# Fitting a minibinder to a NUDIX hydrolase

An arginine, long and positively charged, stands out among the leucine and isoleucine side chains of one strand of the target, a NUDIX family hydrolase from Nitrososphaeria. All structures and binding outcomes here are computed, not measured.

Target sequence: MKKDEVLSDSIRNKPSMVVTSVLKNQSEVLILRRSMNVKTMQEKWAGVSGYLEKNEDLLSRALIEIYEETRINKDELILRKIFNQLSVHIHNELMVIIQPFCFVSNTRKVLLDWEHSDYYWINDNEMDDFDYVPRFKEIIVRCIKEL

Starting minibinder, 94 residues: QLTKAEEVIKKSEEALAKTKDPKEKEALKEMIKFIKEESDSEEGKDMVDTVDFLLKNSPPEKQETVLTFLAQQYLQIKNAGDKNPYSSYENGNQ

Predicted complex (target, then binder):
Amino acid sequence: MKKDEVLSDSIRNKPSMVVTSVLKNQSEVLILRRSMNVKTMQEKWAGVSGYLEKNEDLLSRALIEIYEETRINKDELILRKIFNQLSVHIHNELMVIIQPFCFVSNTRKVLLDWEHSDYYWINDNEMDDFDYVPRFKEIIVRCIKEL
Amino acid sequence: QLTKAEEVIKKSEEALAKTKDPKEKEALKEMIKFIKEESDSEEGKDMVDTVDFLLKNSPPEKQETVLTFLAQQYLQIKNAGDKNPYSSYENGNQ
């Protein structure tokens, strides 16, 4: 076993971090439907999410994912809230840390990437109509009620 | 040892010194001025907490980009007459 492999194993034992952004326009929030092209949680509803990469800051990752998944440019966005991190257990106690962001978007125009099949802008009355990825509903509830 | 506000100001002034775009320079100057004048106010503390959190979670080489984005958002909201654009409510107050 090489010394480099021991260090790599130590690094890989850290929880992965996912940045999840909720976009708000007036009183509604954007939810995206995961397509059949993704490996997990197909057809469930989610925010704009992506894994933080090595040597990357949280805000840049959030803005990159928003553009890639919706085509909304950062100059259409205002960061309004940074929520406390959440944890989600997946596969065999593997833990993912979620860093939530809430943005106001000046536009409602969305062009989806291939990983998402549908989108809606939903209000508080519509919250219970959708099947969400774990812990996402609590993030959107906060974004609607605390802005 | 520097306070959180003093550290944020220091980092913002370092970014200002490196920034060449006039719009980004103006935004950084205005954000720094606000923090210096309002660091004891609730609005100033909220801004400092937000900036500090994002910087602490950024590699050093990404901090200028984070600061210029936040400064431009501040200036945009200030020019529109809005209140404090940054909230730290989730950083310990829910």

Initially, the binder's third helix lies against target Leu58, Leu59 and Ile82, and its fourth runs from target Asp57 to Ile78. Each trial is made on the current lead, the best design so far, and compared with it.

## The fourth helix and the target strand

Trial 1. Is Q73N tolerated without loss of affinity?

Prediction: Yes, and affinity even improves. Binder Gln73 hydrogen-bonds to the backbone of target Leu77 and Leu79. Asparagine keeps the Leu79 bond and Ile78 contact and adds packing against Leu79, while binder Ile77 and Asp82 gain contacts with target Arg80. The shorter amide may let the helix settle closer. This becomes the current lead.

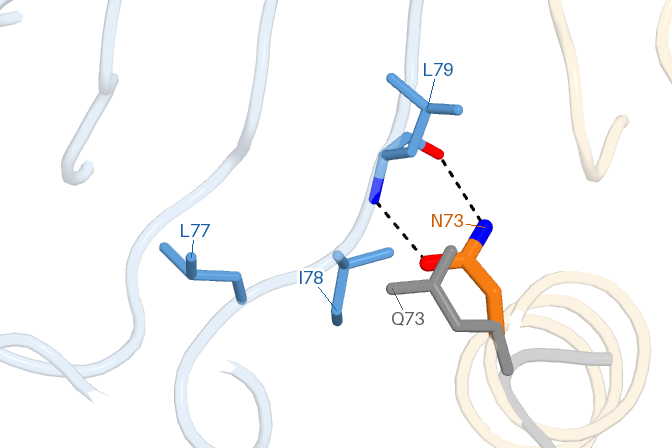
Q73N beside target Leu77, Ile78 and Leu79, with the old side chain gray, the new one orange and target residues blue. Dashes in these pictures mark polar contacts in a single prediction; some don't hold up in repeat predictions, and the text doesn't count them.

Trial 2. What happens to binding with Q76N?

Prediction: It is roughly unchanged. Either amide rests against target Ile78, so the extra length seems unimportant. The current lead keeps Gln76.

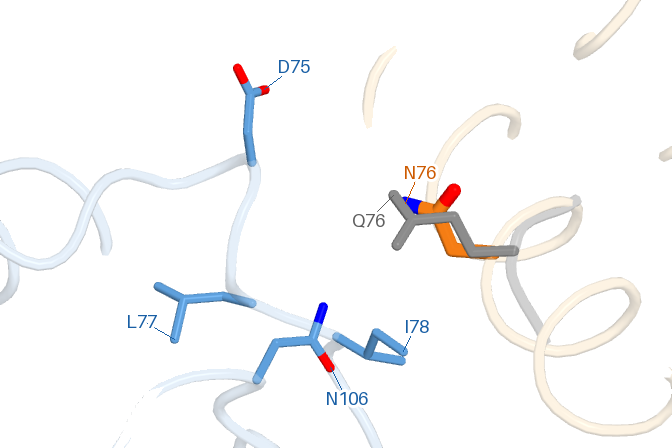
Q76N near target Asp75, Leu77 and Ile78.

Trial 3. If N73M+D82N were made, would binding suffer?

Prediction: Yes, it would. Binder Met73 trades target Ile78 and the Leu79 backbone bond for contact with Leu63, while neutral Asn82 in the binder's tail loses the salt bridge to target Arg80. Either loss could be responsible, and both substitutions are dropped.

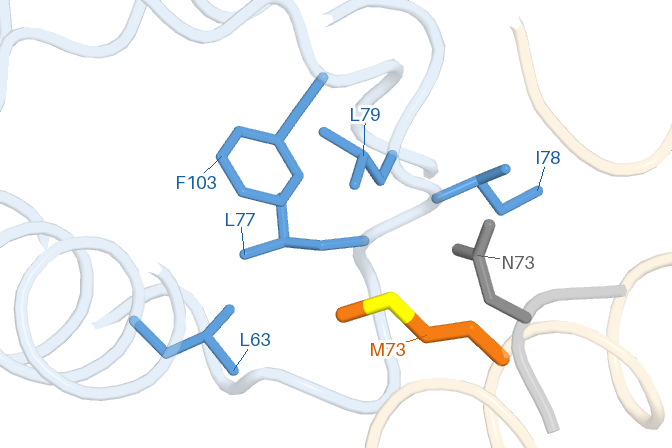
N73M among target Leu63, Ile78 and Leu79.

Trial 4. Is D82E tolerated without loss of affinity?

Prediction: Yes, with affinity about the same. The longer acid still pairs with target Arg80, apparently doing the same job. The current lead keeps Asp82.

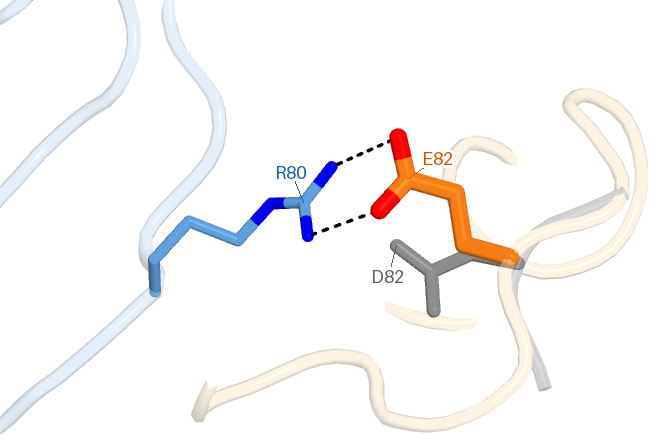
D82E beside target Arg80.

Trial 5. What happens to binding if we go with N57R+N73E?

Prediction: It gets much weaker. Binder Arg57 still meets target Leu58 and binder Glu73 still bonds to target Leu79, but the binder shifts, and its Phe53 and Ile77 lose target Leu58 and Arg80, respectively. New charges may sit poorly beside these nonpolar residues, though neither substitution is tested alone.

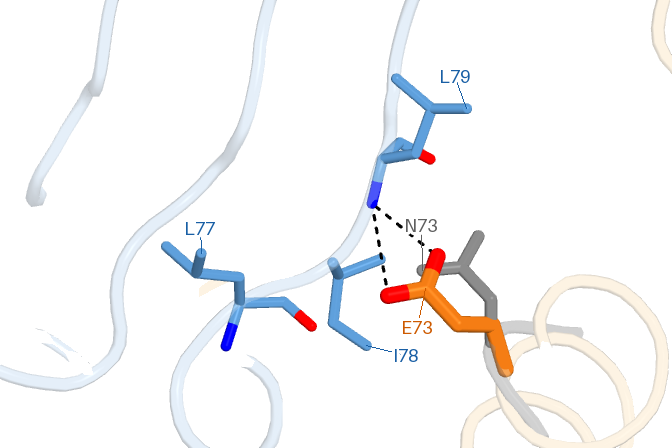
N73E against target Leu77, Ile78 and Leu79.

Trial 6. Would binding suffer with F69N+N73Q?

Prediction: Yes, severely. Binder position 69 exchanges ring packing on target Leu59 and Leu63 for a hydrogen bond to Ser60, probably poor compensation for uncovering the leucines. Binder Gln73 also reverses the earlier favorable substitution, so the cost may be shared.

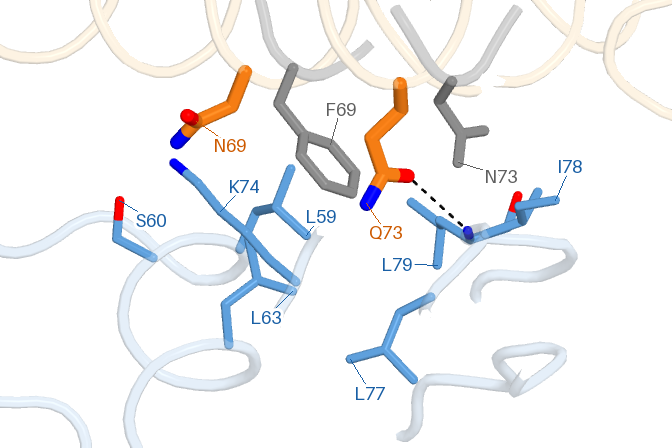
F69N+N73Q with target Leu59, Ser60, Leu63 and Leu79.

Trial 7. Is Q76K+S87Y tolerated without loss of affinity?

Prediction: Yes, and affinity rises. Binder Lys76 stays against target Ile78 and adds hydrogen bonds to the backbone of Lys74, Asp75 and Leu77, whose carbonyls suit its ammonium group. In the binder's tail, Tyr87 replaces serine's hydrogen bond to target Arg80 with packing, and binder Thr50 gains target Ile82. Either substitution could supply the benefit, and both enter the current lead.

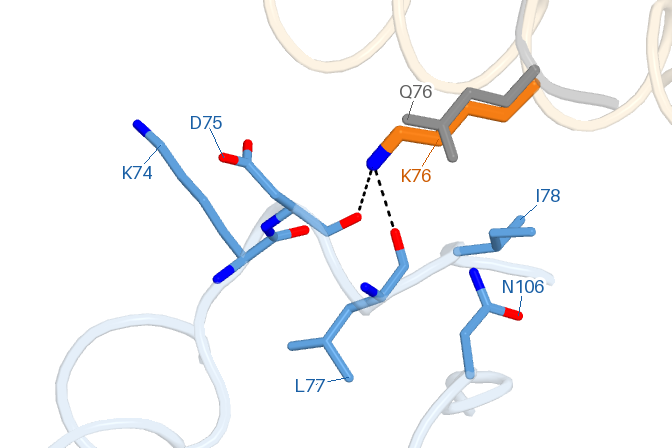
Q76K near target Lys74, Asp75, Leu77 and Ile78.

Trial 8. What does I77M do to binding?

Prediction: Binding weakens. Methionine touches target Ile78 and Arg80 just as isoleucine does, but binder Lys76 loses target Asp75 and binder Tyr87 moves from target Arg80 to Leu79. The longer side chain may disturb its neighbors, at a cost that new contacts from binder Glu90 do not repay.

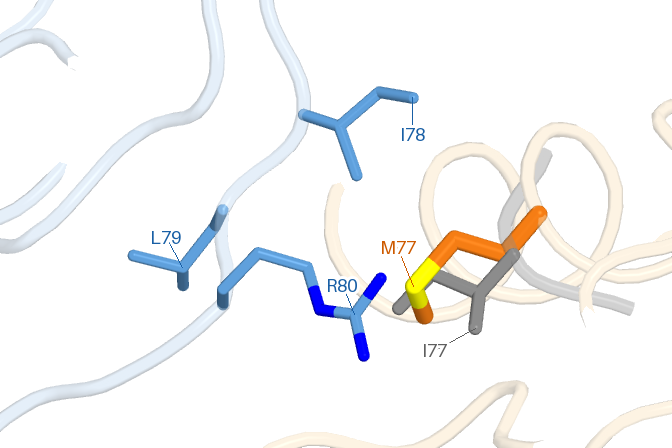
I77M beside target Ile78, Leu79 and Arg80.

## The third helix and the tail

Trial 9. If L54K+Y89G were made, would binding suffer?

Prediction: Yes, greatly. In the current lead, Leu54 covers target Ile82 and Phe101, and binder Tyr89 also meets that isoleucine. The variant cannot be placed reliably on the target, so its contacts are unknown. Burying a charge and removing an aromatic ring are both plausible causes.

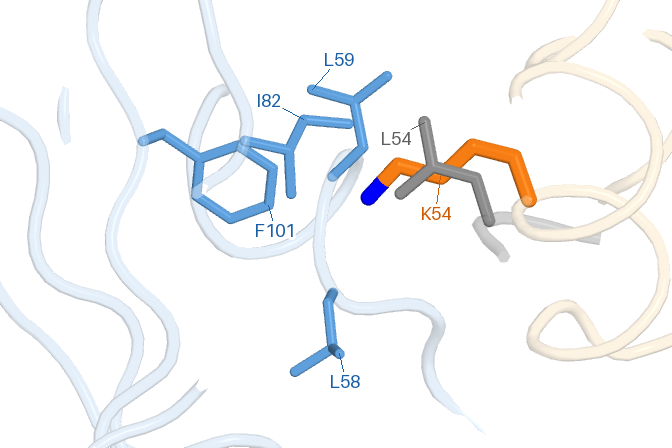
L54K with target Leu58, Leu59, Ile82 and Phe101.

Trial 10. Is M47F tolerated without loss of affinity?

Prediction: No, some affinity is lost. Neither side chain at this third-helix position makes lasting contact with the target. Binder Ser88 loses its backbone bond to target Arg80, but the contacts do not explain why.

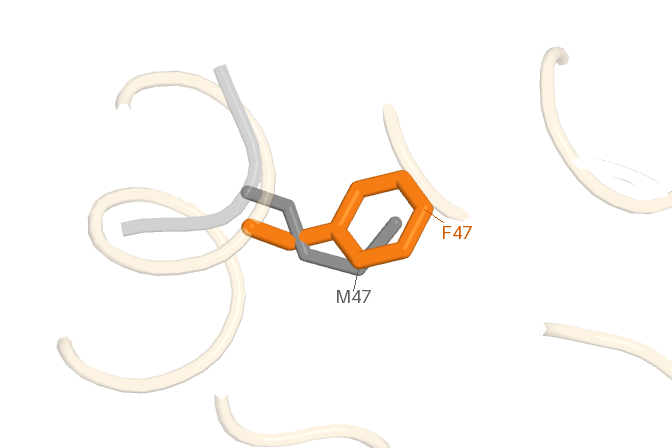
M47F, with no target residue near enough to draw.

Trial 11. What happens to binding with L54I+L70M?

Prediction: It gets weaker. Binder Ile54 keeps target Ile82 but swaps Phe101 for Leu59, while binder Met70 packs against target Leu79, which leucine only grazes. Binder Tyr87 and Ser88 both lose target Arg80, and binder Lys62 loses target Asp57. Both substitutions remain hydrophobic, which suggests that shape matters at one or both positions.

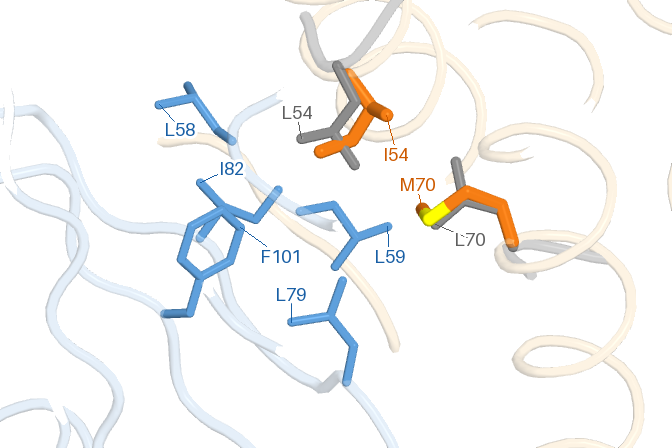
L54I+L70M among target Leu59, Leu79, Ile82 and Phe101.

Trial 12. If D82E were made on the current lead, now carrying Lys76 and Tyr87, would binding suffer?

Prediction: No, it would hold steady. The salt bridge to target Arg80 again survives, suggesting that either acid's length will serve. The binder keeps Asp82.

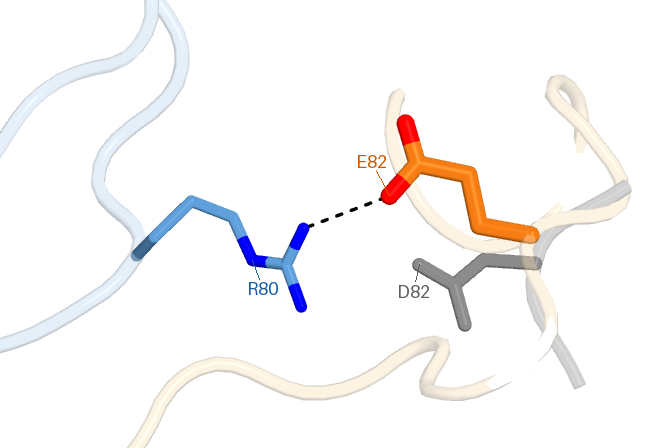
D82E next to target Arg80.

## Around the target's acidic loop and along its strand

Trial 13. Is V66A+Y86Q tolerated without loss of affinity?

Prediction: No, affinity falls sharply. Binder Ala66 scarcely reaches target Asp57, against which valine packs. Binder Gln86 gains backbone bonds to target Arg80 and Ile82, where tyrosine only brushes Arg80, yet binder Ile77 and Thr50 lose those same partners. Lost helix packing or a rearranged tail could be the cause.

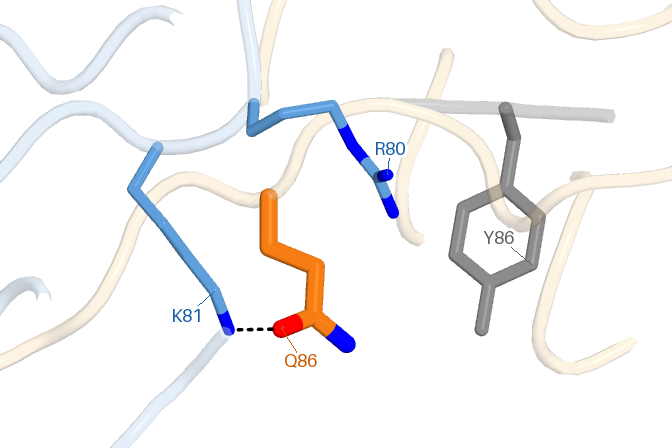
Y86Q near target Arg80 and Lys81, with the old binder laid onto the new pose.

Trial 14. What happens to binding if we go with P59H?

Prediction: It becomes far weaker. Binder Pro59, between the third and fourth helices, nestles against target Asn55, Glu56 and Asp57. Histidine retains only Asn55, and binder Lys62 also loses target Asp57. Proline's compact, rigid ring probably shapes this turn to fit.

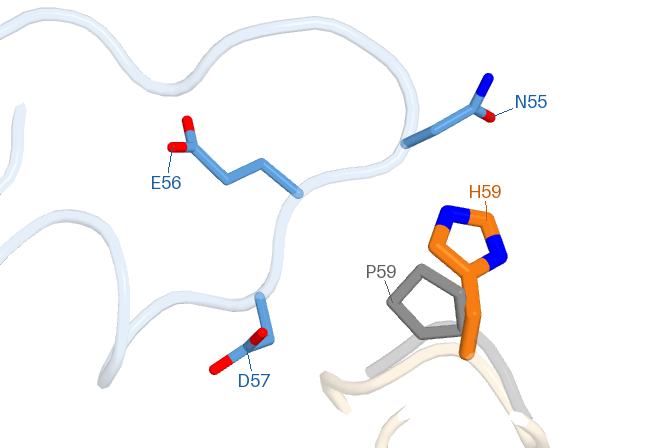
P59H facing target Asn55, Glu56 and Asp57.

Trial 15. Would binding suffer with F69P?

Prediction: Yes, badly. Binder Phe69 covers target Leu59 and Leu63, whereas proline only skims Leu59, and contacts with target Asp57 and Leu58 are lost elsewhere. Proline may distort the helix, but both variants lacking Phe69 fare poorly, suggesting that the ring itself matters.

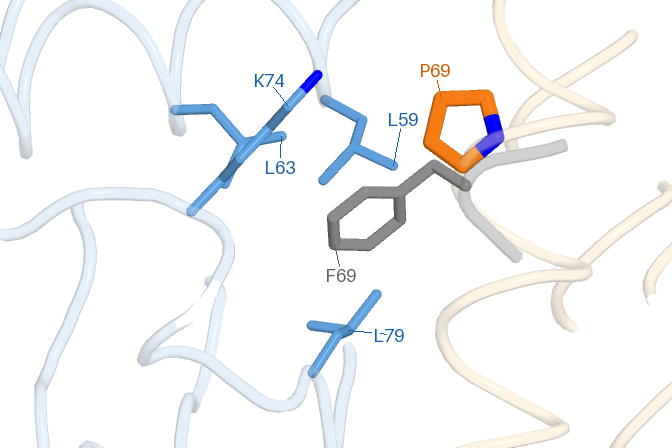
F69P near target Leu59, Leu63, Lys74 and Leu79.

Trial 16. Is G92S tolerated without loss of affinity?

Prediction: Yes, affinity is essentially unchanged. Binder Gly92 only brushes target Asn84, and serine finds no stable partner, so this tail position appears peripheral. Binder Thr50 loses target Ile82 without evident cost. The current lead keeps glycine.

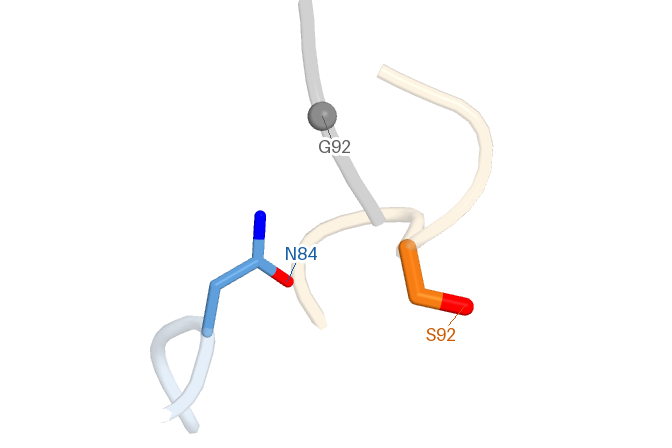
G92S near target Asn84, with the old binder laid onto the new pose.

Trial 17. What does N57I+S58D do to binding?

Prediction: Very little. Binder Ile57 maintains contact with target Leu58. Binder Asp58 adds a hydrogen bond to that leucine's backbone but presses a like charge against target Asp57, which serine hardly touches. These effects, along with packing gained and lost elsewhere, may cancel. Neither substitution is kept.

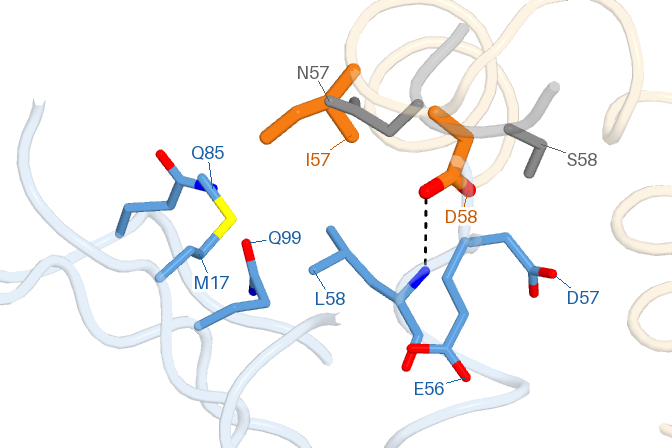
N57I+S58D beside target Glu56, Asp57 and Leu58.

Trial 18. If I77A were made, would binding suffer?

Prediction: No, it would stay about level. Alanine keeps target Ile78 and gives up Arg80, while binder Tyr89 and Glu90 gain target Phe83 and Lys81, respectively. Taken with I77M, this suggests that the position accepts a shorter side chain more readily than a longer one. The current lead keeps Ile77.

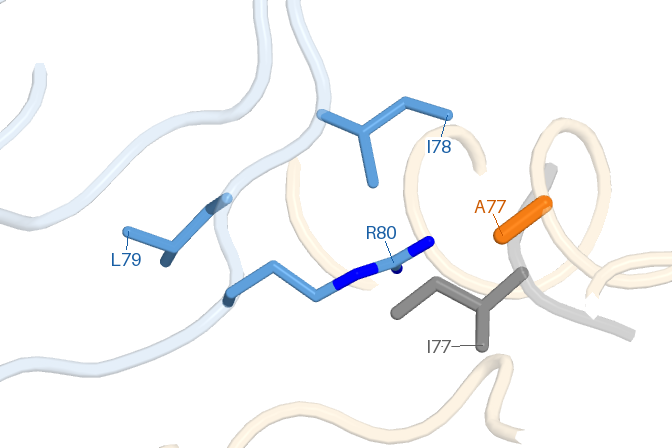
I77A beside target Ile78, Leu79 and Arg80.

## The whole interface

The best design comes from trial 7 and carries Q73N+Q76K+S87Y. It is predicted to bind far better than the starting design, with a confidently modelled interface.

Final sequence: QLTKAEEVIKKSEEALAKTKDPKEKEALKEMIKFIKEESDSEEGKDMVDTVDFLLKNSPPEKQETVLTFLAQNYLKIKNAGDKNPYYSYENGNQ

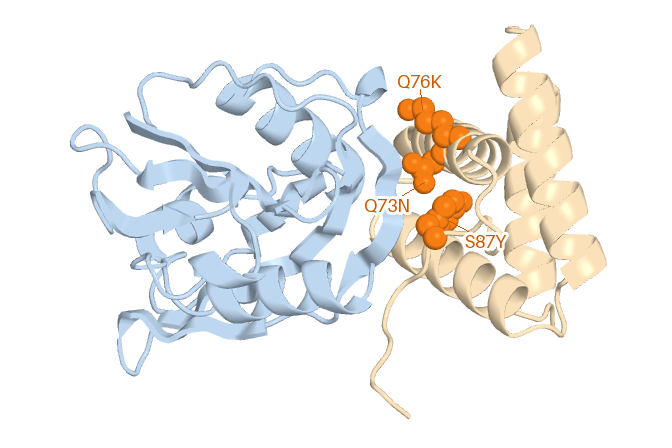
The final complex, with the target pale blue, the binder pale orange and the side chains of Q73N+Q76K+S87Y as orange spheres.

The predictions favor well-fitted hydrophobic cover: binder Phe69 over target Leu59 and Leu63, and binder Phe53 and Leu54 around target Ile82. At the target's acidic loop they favor binder Pro59 and, less certainly, Val66.

Along the strand, they favor polar groups that reach the target's backbone, with a short amide at binder position 73 bonding to target Leu79 and the binder's tail pairing through Ser88 and Glu90. Binder Lys76 and Tyr87 are supported as a pair, and either acid at binder position 82 suits target Arg80.

They disfavor methionine at binder position 77, phenylalanine at 47, histidine at 59 and proline at 69. Combined substitutions also caution against charge at binder positions 54, 57 and 73, and against giving up hydrophobic packing for an extra hydrogen bond.